The target was the ATP synthase epsilon chain from Bartonella henselae.

Target sequence: MENNRVNHFLFELVSPEKPVFSEQVVSVVLPSASGALTVMANHAPLVASIVLGSMYVLTSSGEKLFAVCGGVANITSSGCSVLVERVVVVQHLSFHDLEQRILRVRATLEGDSNDGISHKIEDFFHQLKVGDAGLTEA

Starting minibinder: SDEEIDRAIDRRLRELAEQANTVMNQFRAAHKAGSSKETLDSLYAKLKGLVKEYETARREKEAREAAARQ

The two are predicted to dock like this:
């Protein structure tokens, strides 16, 4: 077996409405309540809230990009488990482009009511899913 | 004492992390089993409550550490 010096850990992603994603990964960057959280193999145990943001997953076969909102990350000795309320797999935007879209929608949330915030986030995820998939814009 | 308070906070953080892990595993198992939306929402609400408590205890620990440096 070739010993690739890049260590892997189990990353699991679950949402109420989407299938479980479960892979061995090199790293994950999560949008935590206290800022971006980078998880690598042997990360110390940690529990964190997930906020609206981009999630970047690096595997040995490539990169995966997600938009997420609301949830929990639980890092243990067995890996990293993430449960999110909203998730969209982003295939056609770069990390930078997704981050810019997230920054724009975050700016619209300031000073809004909880109902207004919820509607804007719902609309953002809907528009992102439709636009990235190309179903209505293609 | 300050030492006793700090040990109690650390124990609380460990207990909350263990509870959150248990509920996360319950959620994953229920999701895999095809459980109802109501069941999944209940587990998620419980998990969010535990994480909020964890974050509160974490902030208290950080505040105490900052105060001790002064």
């Amino acid at each position: 077996m070739e010993n690739n010096r890049v260590n892997h850990f189990l990353f699991e992603l679950v949402s109420p409405e989407k299938p479980v994603f479960s892979e061995q990964v090199v790293s994950v960057v999560l949008p935590s309540a206290s800022g971006a959280l980078t998880v690598m193999a042997n990360h110390a145990p940690l529990v964190a809230s997930i906020v609206l943001g981009s999630m970047y997953v690096l595997t040995s076969s490539g990169e995966k990009l997600f938009a997420v909102c609301g949830g929990v990350a639980n890092i243990t000795s067995s890996g990293c488990s993430v449960l999110v309320e909203r998730v969209v797999v982003v295939q056609h935007l770069s990390f930078h482009d997704l981050e810019q879209r997230i920054l724009r929608v975050r700016a619209t949330l300031e000073g809004d009511s909880n109902d207004g915030i919820s509607h804007k986030i719902e609309d953002f995820f809907h528009q992102l899913k439709v636009g990235d998939a190309g179903l209505t814009e293609a | 004492s300050d030492e006793e308070i700090d040990r109690a906070i650390d124990r609380r953080l460990r207990e909350l992390a263990e509870q959150a892990n248990t509920v996360m595993n319950q959620f994953r198992a229920a999701h895999k089993a095809g459980s109802s939306k109501e069941t999944l929402d209940s587990l998620y609400a419980k998990l969010k409550g535990l994480v909020k408590e964890y974050e509160t205890a974490r902030r208290e620990k950080e505040a105490r550490e900052a105060a001790a440096r002064q």

All structures and binding effects here were computed, not measured.

Changing binder Tyr44 to Glu gave a loss in predicted binding. From helix 2, the tyrosine had rested against the target's Gly71, Leu83 and Glu85, hydrogen bonding to Glu85 and the Gly71 backbone. Glutamate kept only the Leu83 contact and put a negative charge beside Glu85, so lost packing and repulsion probably both contributed.

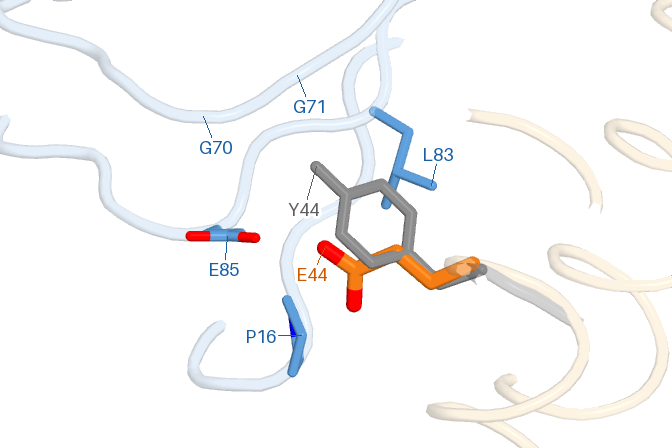
Binder Tyr44 to Glu, with the old side chain gray, the new one orange and target residues, including Gly71, Leu83 and Glu85, blue. In every panel, a dashed line is a polar contact in that particular model; a bond that most other predictions lack is treated as absent in the text.

For binder Val51 to Leu, predicted binding deteriorated relative to the best design so far, still the starting sequence. Leucine kept valine's contacts with target Val47, Ala48's neighbor Ser49 and Val72, and reached Ala48 itself. However, binder Tyr44 and Glu55 lost their hydrogen bonds to the target backbone, suggesting that the extra bulk nudged helix 2 out of place.

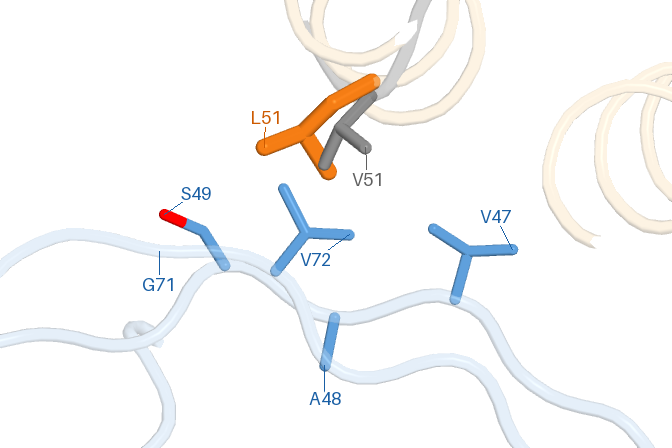
Binder Val51 to Leu, beside target Val47, Ala48, Ser49 and Val72.

When the change was binder Glu55 to Lys, the candidate was predicted to bind far less strongly. Glutamate had hydrogen bonded to both the side chain and backbone of target Ser49. A lysine side chain cannot accept such bonds, a plausible cause, though the complex was too uncertain to show what it did instead.

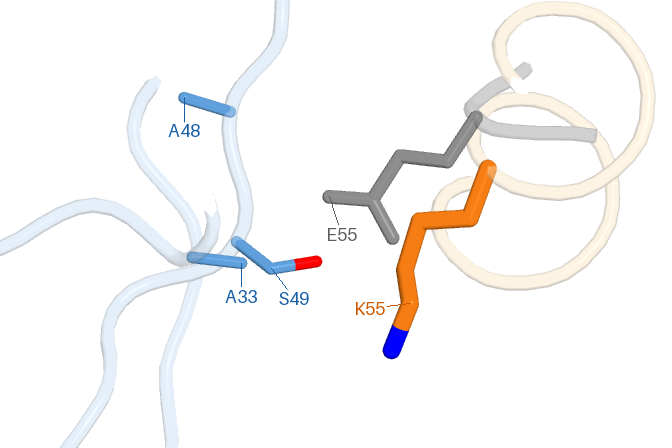
Binder Glu55 to Lys, near target Ala33, Ala48 and Ser49.

With binder Asn21 to Leu, in helix 1, modelled binding came out far weaker than for the best design so far. Asparagine had made a hydrogen bond to target Asn74, which a hydrocarbon side chain could not replace. No reliable bound arrangement emerged to confirm that explanation.

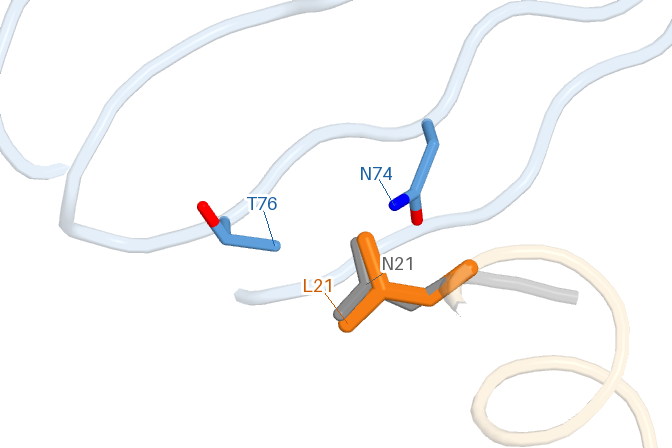
Binder Asn21 to Leu, with target Asn74 and Thr76.

The prediction for binder Lys48 to Leu was essentially unaltered binding. The salt bridge from helix 2 to target Glu85 disappeared, and leucine only grazed target Val72. That bridge apparently contributed little overall, as often happens when water competes for charged groups. Lysine stayed.

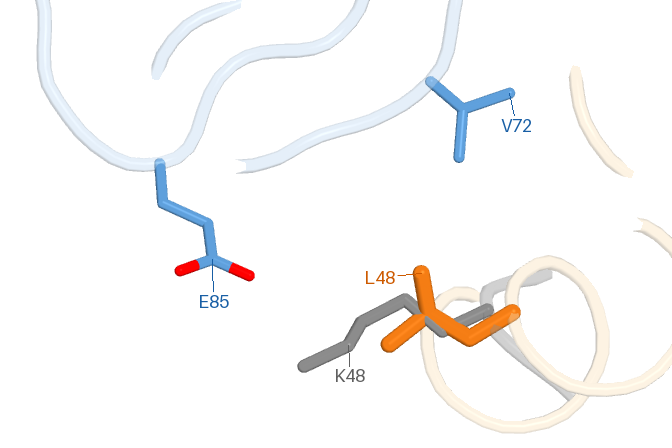
Binder Lys48 to Leu, with target Val72 and Glu85.

In a word, the prediction for binder Phe27 to Tyr was better. Both rings lay against target Val14 and Leu83, and the added hydroxyl showed no hydrogen bond to the target, so the contacts did not explain the gain. This candidate became the best design so far.

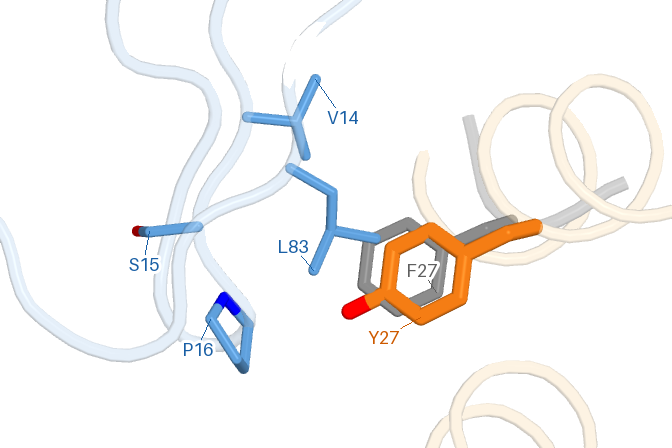
Binder Phe27 to Tyr, near target Val14, Pro16 and Leu83.

Combining binder His31 to Phe, Leu40 to Ile and Lys48 to Thr produced a large predicted loss. His31 had touched target Val14 and hydrogen bonded to the Ser15 backbone, Lys48 had paired with target Glu85, and Leu40 had lacked a steady partner. The candidate could not be placed reliably, and no single change could be blamed.

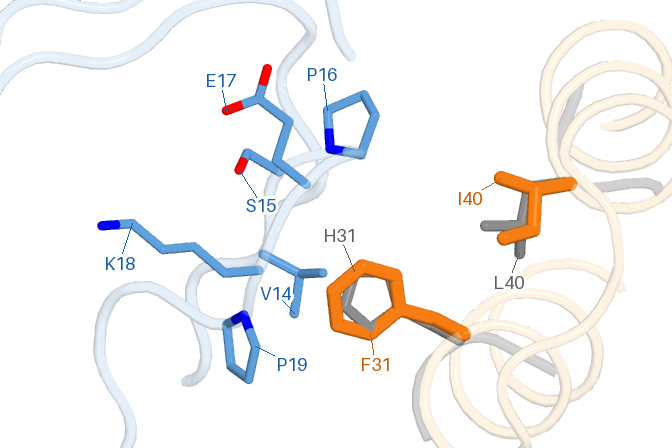
Binder His31 to Phe and Leu40 to Ile, along target Val14 through Pro19.

For binder Asn21 to Arg, computed binding fell below that of the best design so far. Asparagine's hydrogen bond to target Asn74 and packing against Thr76 gave way to glancing contacts, and binder Met24 lost target Leu83. Taken with the leucine result, this suggested that the site needed a side chain both short and polar.

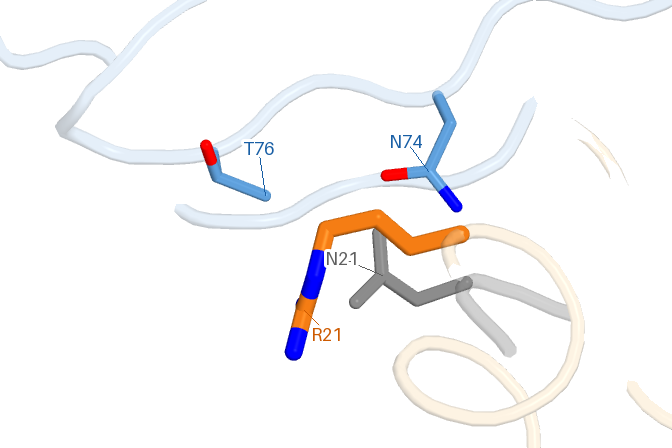
Binder Asn21 to Arg, beside target Asn74 and Thr76.

Given the change His31 to Ile, the binder was expected to hold the target about as strongly. Histidine's contact with target Val14 and bond to the Ser15 backbone were exchanged for packing against Pro16, Lys18 and Pro19, while binder Lys48 lost its salt bridge. The new packing may have offset those losses, but histidine was retained.

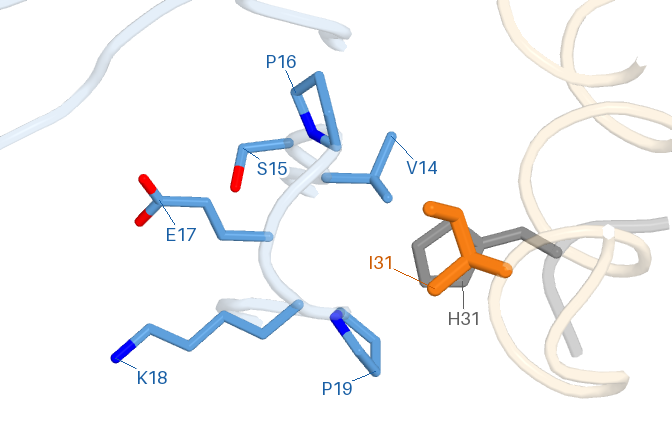
Binder His31 to Ile, along target Val14 through Pro19.

With binder Arg28 to Leu, predicted binding came out stronger. Arginine had formed a salt bridge with target Glu12 and a hydrogen bond to Ser81, whereas leucine settled against Val14. Binder Asn21 also gained packing against target Asn74, although binder Arg58 lost target Leu46. Covering a hydrophobic strand residue was perhaps worth more than polar bonds from a long, flexible side chain. Leu28 was carried forward alongside Tyr27.

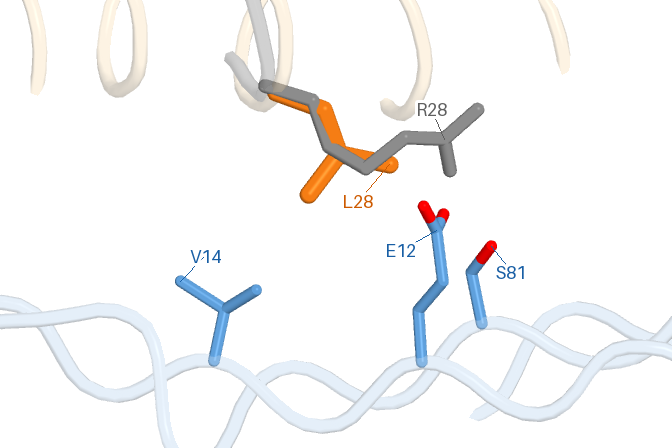
Binder Arg28 to Leu, with target Glu12, Val14 and Ser81.

Modelling binder Tyr27 to Lys, His31 to Asp and Val51 to Ala together returned severely impaired binding. Tyr27 had covered target Leu83, His31 had bonded to the target backbone at Ser15 and Pro16, and Val51 had sat among target Val47, Ala48, Ser49 and Val72. Removing packing from both helices was a likely cause, but there was no trustworthy complex, and the individual effects could not be separated.

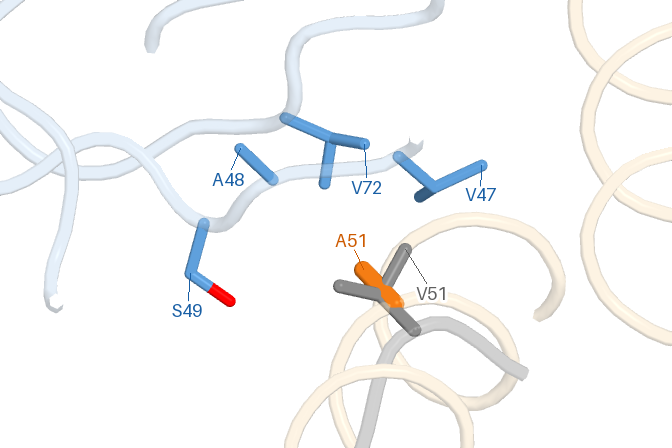
Binder Val51 to Ala, beside target Val47, Ala48, Ser49 and Val72.

The short verdict on binder Met24 to Ile was much worse predicted binding. Methionine had reached from helix 1 to target Asn74, Ser81 and Leu83, while isoleucine reached only Asn74. A shorter side chain, branched near the backbone, probably could not stretch across those strands.

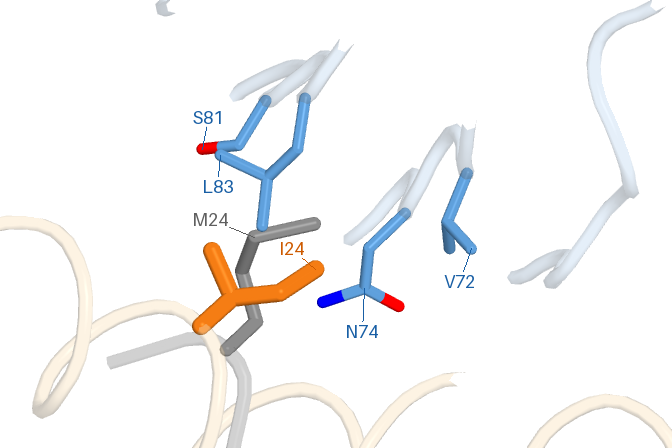
Binder Met24 to Ile, with target Val72, Asn74, Ser81 and Leu83.

The outcome of binder Ala20 to Ile was a large loss in computed binding. Both residues touched target Val47, but contacts shifted elsewhere: binder His31 traded target Lys18 for Val20, for example, and binder Tyr54 lost target Leu46. Other contacts were gained, so the cause was unclear, though added bulk in a tight spot may have disturbed the fit.

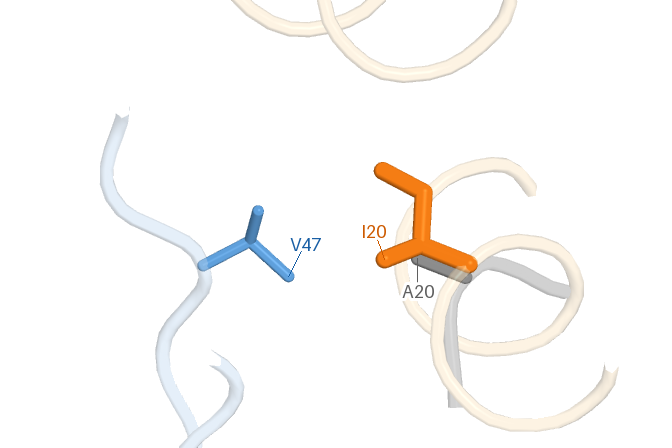
Binder Ala20 to Ile, beside target Val47.

For binder Leu40 to Tyr, predicted binding declined against the best design so far. Either side chain merely brushed target Pro16, so the larger ring bought no extra packing. Binder Asn21 lost its packing against target Asn74, but the local contacts offered no explanation.

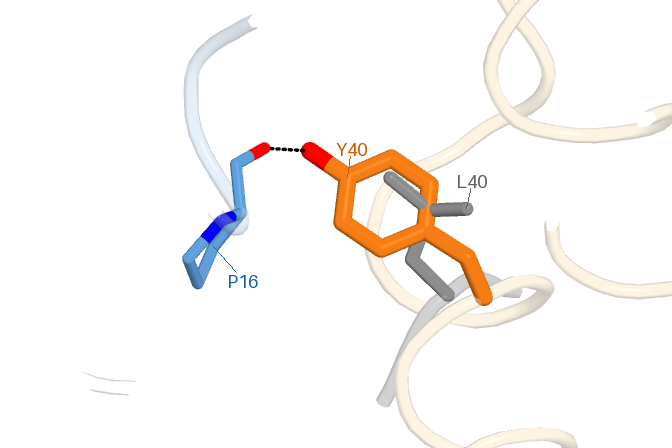
Binder Leu40 to Tyr, near target Pro16.

When the binder received Arg14 to Glu, Lys32 to Arg and Lys37 to Arg, it was predicted to bind more strongly. None of the old residues had steadily contacted the target. Arg37 now lay against target Pro16 and formed a salt bridge with Glu17 in the same loop, Arg32 just reached target Glu12, and Glu14 had no steady partner. Binder Tyr44 also regained its contacts with target Gly71. Arg37 offered the most visible explanation, but it was never tested alone. All three changes were kept.

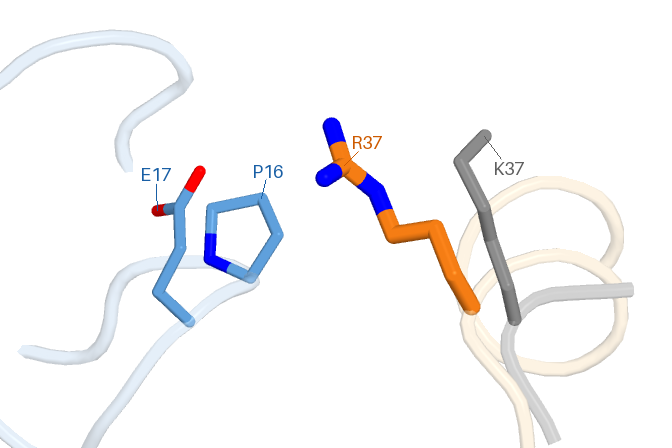
Binder Lys37 to Arg, with target Pro16 and Glu17.

With binder Asn21 to Tyr, Tyr27 to Met and Tyr54 to Trp, modelled binding came out far weaker. The old residues had bonded to target Asn74, covered Leu83 and leaned on Val47, respectively, and their replacements could not be positioned with confidence. Losing Asn21 had hurt before, but the other changes could have contributed too.

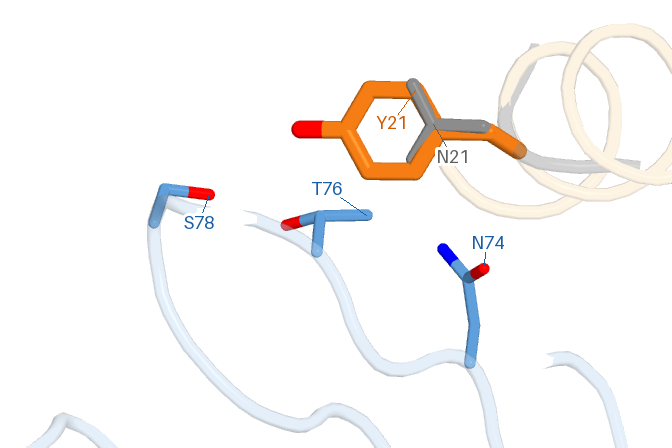
Binder Asn21 to Tyr, laid onto the earlier design's pose, near target Asn74, Thr76 and Ser78.

The best design overall carried Arg14 to Glu, Phe27 to Tyr, Arg28 to Leu, Lys32 to Arg and Lys37 to Arg. Its predicted binding was far better than the start's, and its interface was modelled with confidence.

Final sequence: SDEEIDRAIDRRLEELAEQANTVMNQYLAAHRAGSSRETLDSLYAKLKGLVKEYETARREKEAREAAARQ

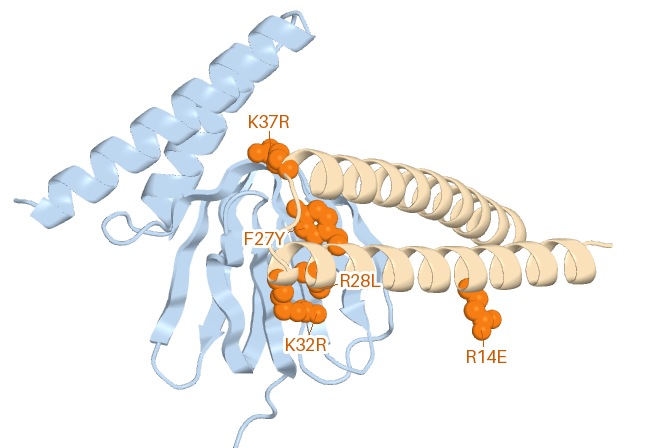
The whole final complex, with the target pale blue, the binder pale orange and side chains that differ from the start as orange spheres.

Overall, the predictions favored a binder that covered the target's hydrophobic strand residues, especially Val14, Val47, Val72 and Leu83, with well-matched polar bonds around them. On binder helix 1, that meant a small Ala20, a short polar Asn21, a long flexible Met24, tyrosine at 27 and a hydrophobic Leu28. Position 31 accepted either histidine's backbone bonding or isoleucine's packing.

On binder helix 2, they favored Tyr44 for both packing and hydrogen bonding, a compact Val51, and Glu55 as an acceptor for target Ser49. Binder Leu47 and Tyr54 supplied further packing, and Arg37 reached the target's Glu17 loop as part of a favorable combination, while the Lys48 salt bridge seemed dispensable. The predictions argued against extra bulk at binder positions 20, 40 and 51, early branching at 24, a hydrophobic or long side chain at 21, a negative charge at 44 and a positive one at 55.